# Shaping a minibinder against GreA

The target was GreA, a bacterial transcription elongation factor that helps rescue backtracked RNA polymerase. The site lay mostly along its helices, where a patch of alanines and leucines was bordered by charged side chains.

Target sequence: MEKVPMTAAGHAALESELKRRTSEERPRIIELIAEARGHGDLSENAEYHAAKEAHSLNEGRIMELEDKLSRAEIIDVAKLSGSTTIKFGATVTLVDEDTDEEMKYQIVGDVEADVKQGKISISSPIARALIGKSKSDTVEVATPGGARSYEILSVKYS

Starting minibinder, 92 residues: GEEEARRRARELVAWMKEHWKDDPELKRAEESFRKFVEHLEKTDDERSKRFILRLMLGMVESMKREFADSFEEYGGVELIDEVERLIRELLR

This is the structural model for those sequences.
């Protein structure tokens, strides 16, 4: 099975979701199934079918989380402190050479990517262009709107 | 009212279909919520409608928690908040 790279923060977030789904959502849904059974014929009971759908959905997500957590490769970003080359976990400050807009991204695993929070997937086009580069390097990234050029202002590991 | 809640829930499904089609996790959430809307539309019994509405409320709360950034990014916050409000009114 292929390993799933993630930061410690990403791993903790997945663990928290798994705990909530197993300790809160699952018991609640089981109670709803029992309630639906008490109301009528199971084969034609819309309540029962809806509750079973909710159960299937929650159990499916639990299985996904357990699988990802069982395959987790936690990257200790703090141990990379002092590195000047962009690798997994790096926080990179960029400037768009056309607009002068500064932006800050952390390169993380697919499971924790969230562009609005400044977290880009290691597999994204911009992250792939950044890997192996250092401060003052320039990268060019193909985007739907055309090629964009960025200068790397800093590389940090926190 | 009930008709308004159904209409807004259908709007939410349409919004999700438009904005969540390219992410498997988000697409699964859209498909599941749509199934609840379908169950609600097929049911005439008031007890059963209230039961399905309780399930839908739970899913709406979960989606707001889990996918907050997506609702903000695509402008869906007011729509999901309105659906939640209408479901809560029907359950009161």
């Amino acid at each position: 099975m292929e390993k799933v790279p993630m930061t410690a923060a990403g791993h903790a977030a997945l663990e928290s979701e798994l705990k909530r789904r197993t300790s809160e959502e699952r018991p609640r849904i089981i109670e709803l199934i029992a309630e639906a059974r008490g109301h009528g014929d199971l084969s034609e009971n819309a309540e029962y079918h809806a509750a079973k759908e909710a159960h299937s959905l929650n159990e499916g997500r639990i299985m996904e989380l357990e699988d990802k957590l069982s395959r987790a490769e936690i990257i200790d970003v703090a141990k990379l402190s002092g590195s000047t080359t962009i690798k997994f976990g790096a926080t990179v400050t960029l400037v768009d050479e056309d607009t002068d807009e500064e932006m800050k991204y952390q390169i993380v695993g697919d499971v924790e990517a969230d562009v609005k929070q400044g977290k880009i997937s290691i597999s994204s086009p911009i992250a792939r262009a950044l890997i192996g580069k250092s401060k003052s390097d320039t990268v060019e990234v193909a985007t739907p709107g055309g090629a964009r050029s960025y200068e790397i202002l800093s590389v940090k590991y926190s | 009212g009930e008709e308004e809640a159904r209409r807004r829930a259908r709007e939410l499904v349409a919004w999700m279909k438009e904005h969540w089609k390219d992410d498997p996790e988000l697409k699964r959430a859209e498909e599941s919520f749509r199934k609840f809307v379908e169950h609600l539309e097929k049911t005439d019994d008031e007890r059963s409608k209230r039961f399905i509405l309780r399930l839908m409320l739970g899913m709406v709360e979960s989606m707001k928690r889990e996918f907050a950034d997506s609702f903000e990014e695509y402008g869906g916050v007011e729509l999901i908040d309105e659906v939640e409000r209408l479901i809560r009114e029907l359950l009161r």

Nothing was measured in the lab: every structure was computed, and each effect was judged from the predicted interface.

In the starting model, the binder's F36 on helix 2 and F51, L55 and M59 on helix 3 covered the target's L32, A36, A50, A51, A54 and L57. Salt bridges surrounded this nonpolar patch. Each variant was compared with the baseline, meaning the best design up to that point.

## The nonpolar patch and its rim

The first variant, K35Q + F36L + R47E, was predicted to weaken binding and was set aside. In the baseline, binder K35 paired with target E53, F36 rested on target A50 and A54, and R47 met target H39 and E47. The swaps removed a positive charge, shrank a nonpolar side chain and put an acid opposite an acid. Any of these could have hurt, but the variant could not be placed reliably on the target, so its contacts were unknown.

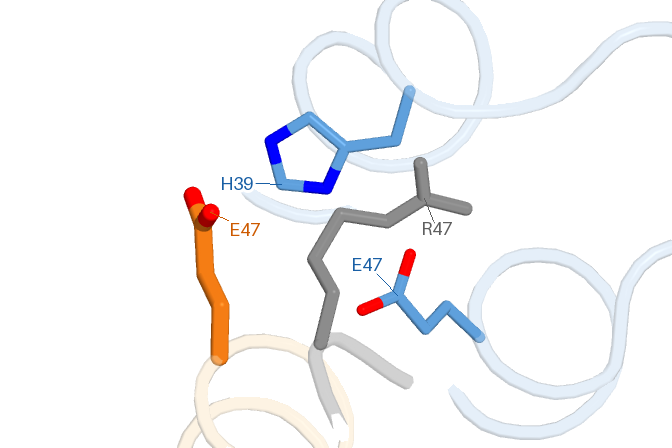
The binder's R47E swap is shown near target H39 and E47, with the old side chain gray, the new one orange and target residues blue. Only one of the repeated predictions is pictured each time, with dashes for its possible hydrogen bonds; the description keeps to bonds found in a majority of the models.

S32I + F51L also weakened predicted binding, leaving the starting design as the baseline. Binder S32 on helix 2 had only grazed target L57, whereas F51 had nestled among target L32, E35, A36, E47 and A51. Leucine probably could not fill the space of that broad ring. With no dependable model of the complex, however, crowding by the new isoleucine remained another explanation.

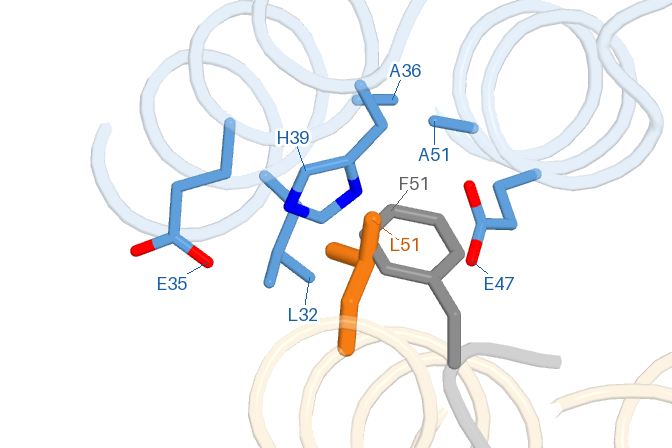
The binder's F51L swap is shown among target L32, E35, A36, H39, E47 and A51.

## Helix 3 and the target's arginine cluster

The single swap E66R was predicted to strengthen binding and became the baseline. Binder E66 had formed a salt bridge with target R20 while lying near the like-charged E17. The arginine instead lay against target R61, close to the positive charges of both R21 and R61, and binder R28 lost its bridge to target E64. Relief from E17 may have helped, but these contacts did not readily explain the gain.

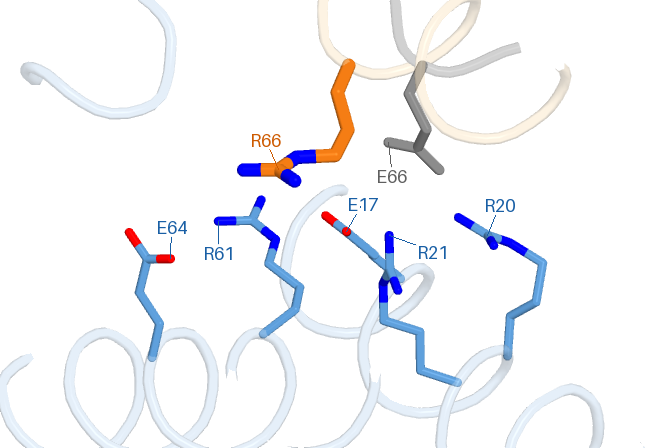
The binder's E66R swap is shown with target E17, R20, R21, R61 and E64.

Next, S62N + R66E + E72D strengthened predicted binding further and was carried forward. Binder S62 had hydrogen-bonded to target R21, while N62 bonded to R20 and leaned on R21. The restored E66, though still beside target E17, now bridged to R21 and R61. Binder D72 reached target K116 through packing and a backbone hydrogen bond, where E72 had made no lasting contact, and binder R65 gained a bridge to target E17.

Since position 66 was glutamate again, the advance over the start lay with S62N, E72D or both. The best residue at one position can evidently depend on its neighbors.

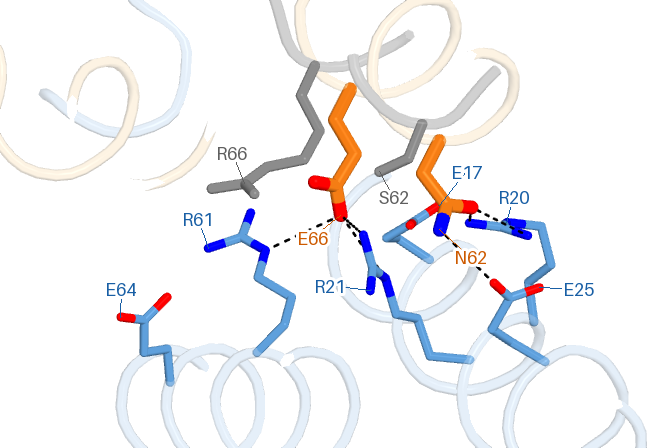
The binder's R66E and S62N swaps are shown with target E17, R20, R21, E25, R61 and E64.

## Along the face of helices 2 and 3

R47L + S48N + F51H was predicted to weaken binding greatly and was dropped. Binder R47 and S48 had held target E47 through a salt bridge and hydrogen bonding, next to the seat of F51. No trustworthy arrangement emerged for the variant. It had lost a complementary charge and put a more polar ring against a largely nonpolar surface, both plausible costs that could not be separated from the effect of S48N.

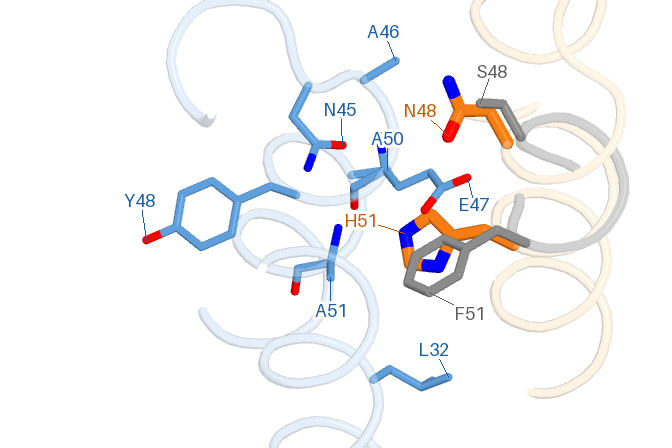
The binder's F51H and S48N swaps are overlaid on the earlier design's pose, near target L32, A46, E47, A50 and A51.

With R28H + F36V + S48K, predicted binding again weakened sharply, and the baseline stood. Binder H28 traded the arginine's bridge to target E64 for hydrogen bonding with S56. V36 still touched target A50 and E53 but no longer reached A54. K48 lay against target E47 without the serine's hydrogen bonding, and binder K35 lost its bridge to target E53. Placing a lysine beside a glutamate had not been enough to create a salt bridge.

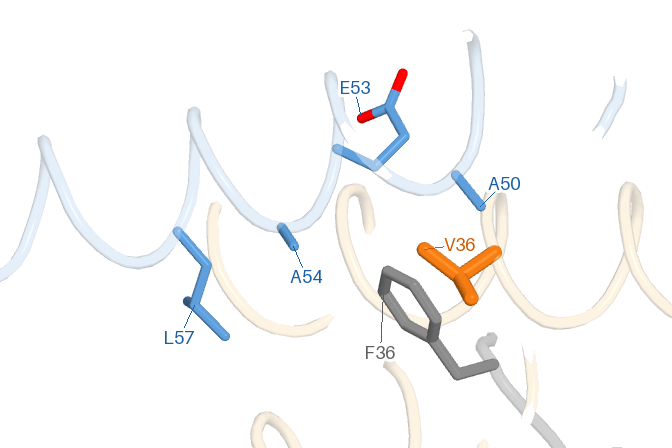
The binder's F36V swap is shown against target A50, E53, A54 and L57.

The pair N62Y + E66K was predicted to weaken binding severely and was not kept. Binder N62 and E66 had together engaged target R20, R21 and R61, and the variant's position on the target was uncertain. A bulky ring and a reversed charge may have disrupted that network. Charge alone was a doubtful explanation, since arginine at 66 had earlier been favorable.

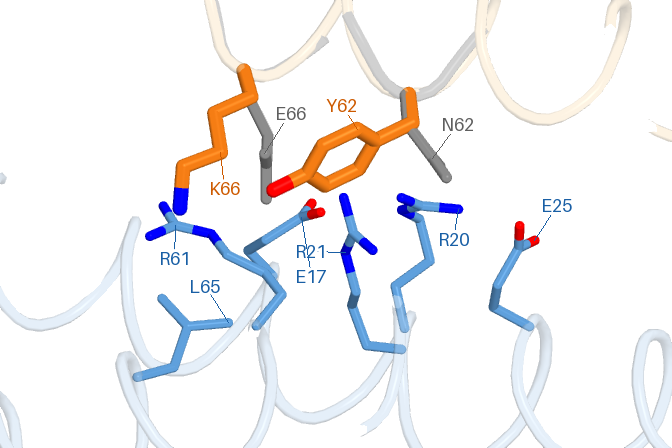
The binder's E66K and N62Y swaps are overlaid on the earlier design's pose, near target E17, R20, R21 and R61.

S32G + L55E weakened predicted binding by a wide margin and was discarded. Binder S32 had rested on target L57, and L55 on target L32, A50 and A51. The new contacts could not be read reliably. Burying a carboxylate against nonpolar side chains strips away its water without supplying a partner, so L55E was the likelier cause, although it was not tested alone.

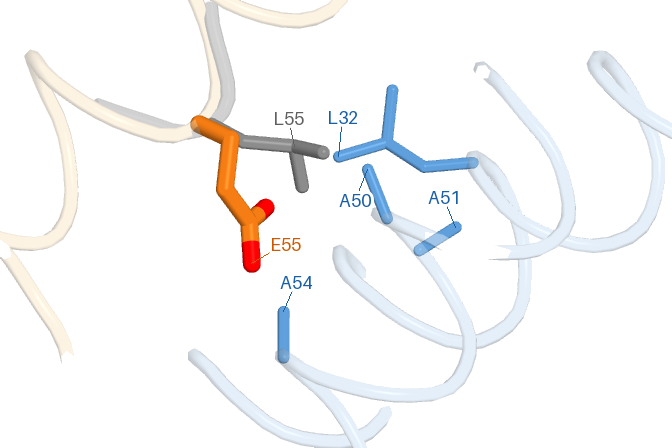
The binder's L55E swap is overlaid on the earlier design's pose, facing target L32, A50, A51 and A54.

For F51Y + D72N, the prediction was much weaker binding, so neither swap was retained. Tyrosine added a hydroxyl where binder F51 fitted against target L32, A36 and their neighbors. Asparagine removed the charge from binder D72 beside target K116. Either might have mattered, and the variant had no well-defined placement to distinguish them. Chemically conservative swaps were not necessarily mild ones.

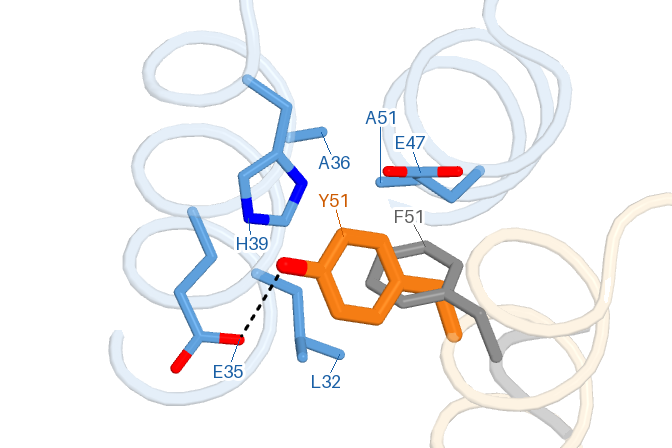
The binder's F51Y swap is shown among target L32, E35, A36, H39, E47 and A51.

G58A left predicted binding about the same, and the baseline kept its glycine. Binder G58 on helix 3 had only brushed the target's R28, and alanine made no consistent contact. The added methyl group apparently found little to gain or disturb.

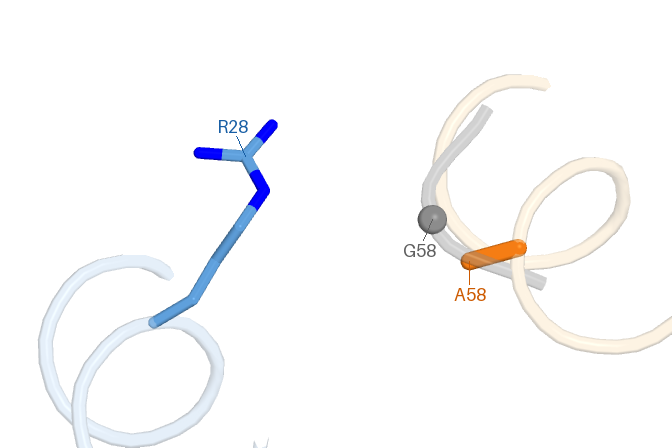
The binder's G58A swap is shown near the target's R28.

## Around target L57 and R61

M59L + F67R was predicted to strengthen binding, and both helix 3 swaps entered the baseline. Binder M59 had by now only skimmed target L57, while leucine packed against it. F67 had lacked a steady partner, and R67 sat near the like-charged target R61. Elsewhere, binder E25 settled against target E64, and R65 lost its bridge to target E17. A closer nonpolar fit at 59 was an appealing explanation, but neither swap was isolated.

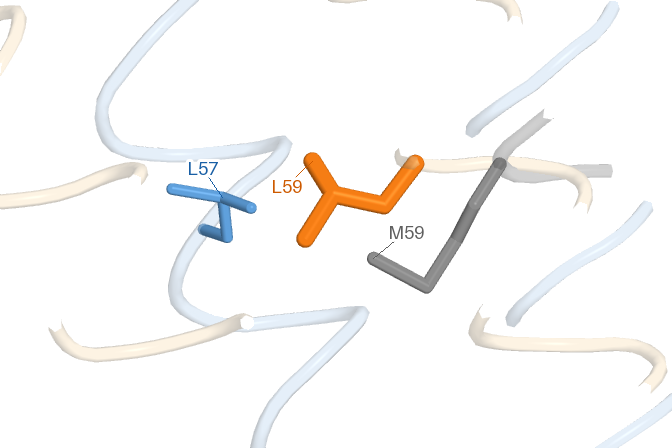
The binder's M59L swap is shown beside target L57.

E25K + E66F greatly weakened predicted binding and was set aside. Binder E25 on helix 2 had bridged to target R61 and K68, and E66 to R21 and R61. In the variant, K25 only grazed target D110 and V111, while F66 lay on target E17 and R20. Binder L59 and N62 also lost their packing on target L57 and R21. Removing both acids probably loosened the hold on this basic stretch and let the binder shift.

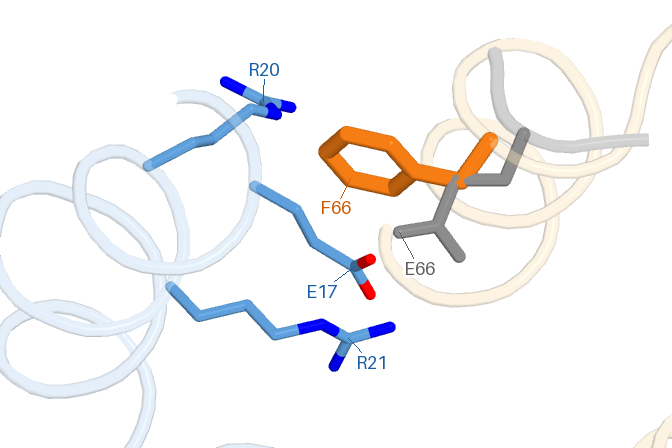
The binder's E66F swap is shown with target E17, R20 and R21, with the old binder overlaid on the new pose.

A large weakening of binding was also predicted for E66K + R67Y, which was not adopted. Binder K66 faced target R61 with a like charge where glutamate had formed salt bridges. Y67 removed the arginine's proximity to that same charge but found no stable partner. Binder L55 regained contact with target L32, yet E25 lost its bridge to target K68 and K35 its packing on target E53. The cost seemed to spread beyond the swapped positions.

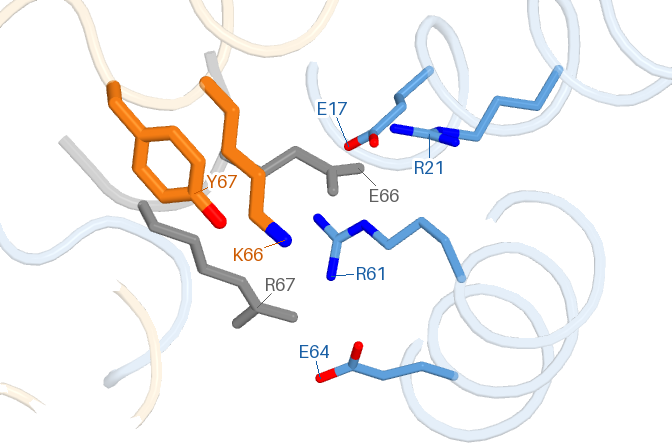
The binder's E66K and R67Y swaps are shown with target E17, R21, R61 and E64.

## Polar contacts on either side of the patch

S32G + S48T was predicted to strengthen binding and became the baseline. Binder S32 had hydrogen-bonded to target E53 and touched L57, whereas glycine scarcely reached L57. T48 kept the packing on target E47 but lost the serine's hydrogen bond. Farther away, binder R67 gained a bridge to target E64, and D72 came near the like-charged target D114.

The local contacts did not explain the gain, which may have reflected a small repositioning of the binder. The tolerance of G32 here also added to the suspicion that L55E had caused the earlier loss.

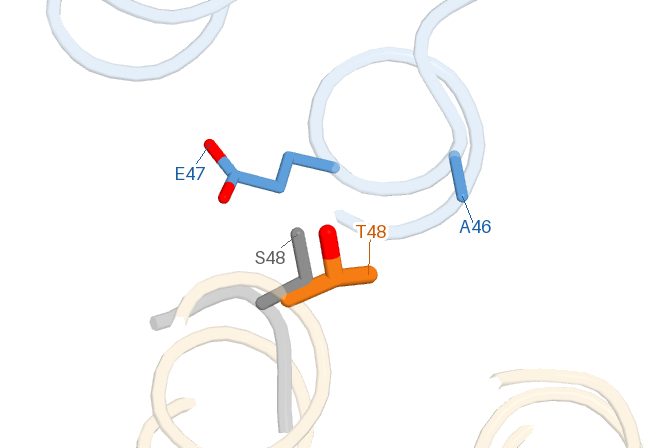
The binder's S48T swap is shown beside target A46 and E47.

E66D + R67T weakened predicted binding, so the baseline held. Binder E66 had by then bridged to target R20, R21 and R61, and the shorter aspartate kept R21 and R61 but missed R20. T67 made no lasting contact, giving up the arginine's bridge to target E64. Reduced reach at 66, the lost charge at 67, or both could have accounted for the result.

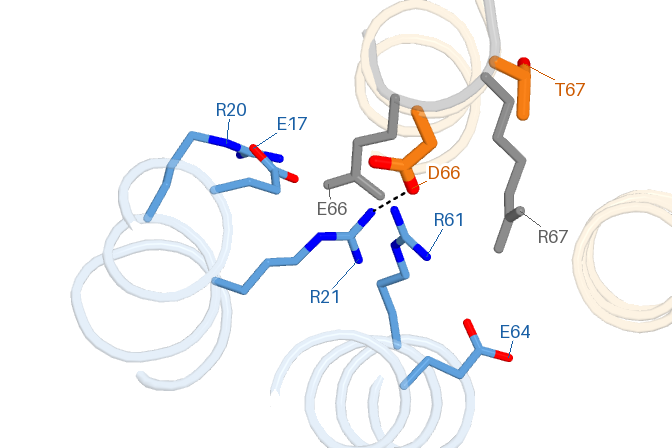
The binder's E66D and R67T swaps are shown with target E17, R20, R21, R61 and E64.

On its own, N62Y was predicted to weaken binding substantially and was rejected. Tyrosine still lay on target R21 and exchanged the asparagine's hydrogen bond to R20 for bonds to E17 and R21. Some contacts appeared elsewhere, including a hydrogen bond from binder T48 to target E47. However, binder E66 lost its bridges to target R21 and R61, and E25 its bridge to target K68. The ring seemed to make its own contacts at the expense of the surrounding network, which could also explain the result for N62Y + E66K.

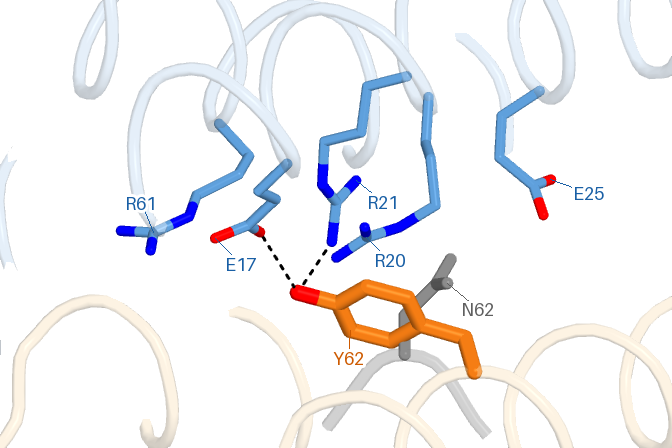
The binder's N62Y swap is shown with target E17, R20, R21, E25 and R61.

## The whole interface

The best design carried S32G + S48T + M59L + S62N + F67R + E72D. It was predicted to bind far more strongly than the start, and its interface was modelled with confidence.

Final sequence: GEEEARRRARELVAWMKEHWKDDPELKRAEEGFRKFVEHLEKTDDERTKRFILRLMLGLVENMKRERADSFDEYGGVELIDEVERLIRELLR

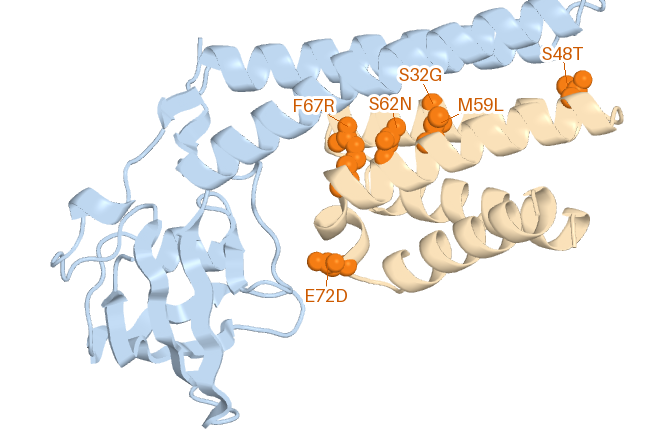
The final complex is shown with the target pale blue, the binder pale orange and side chains that differ from the start as orange spheres.

The predictions favored a nonpolar center, with binder F36, F51, L55 and L59 covering the target's alanines and leucines. Variants that made 36, 51 or 55 smaller or more polar all fared worse, though always alongside other swaps. Nearby, small residues suited the binder, with glycine at 32 and threonine at 48 preferred as a pair.

Around that center, the favored design matched charges locally. Binder R28 and R67 paired with target E64, K35 with E53, R47 with E47, and R54 with E35. Binder E25 met target R61 and K68, while D72 rested on the target's loop residue K116. At the target's arginine cluster, the predictions favored a compact asparagine at binder position 62 with a long acid at 66, although arginine at 66 had helped while 62 was serine. They argued against tyrosine at 62, a buried charge at 55, and combinations that stripped salt bridges from the rim.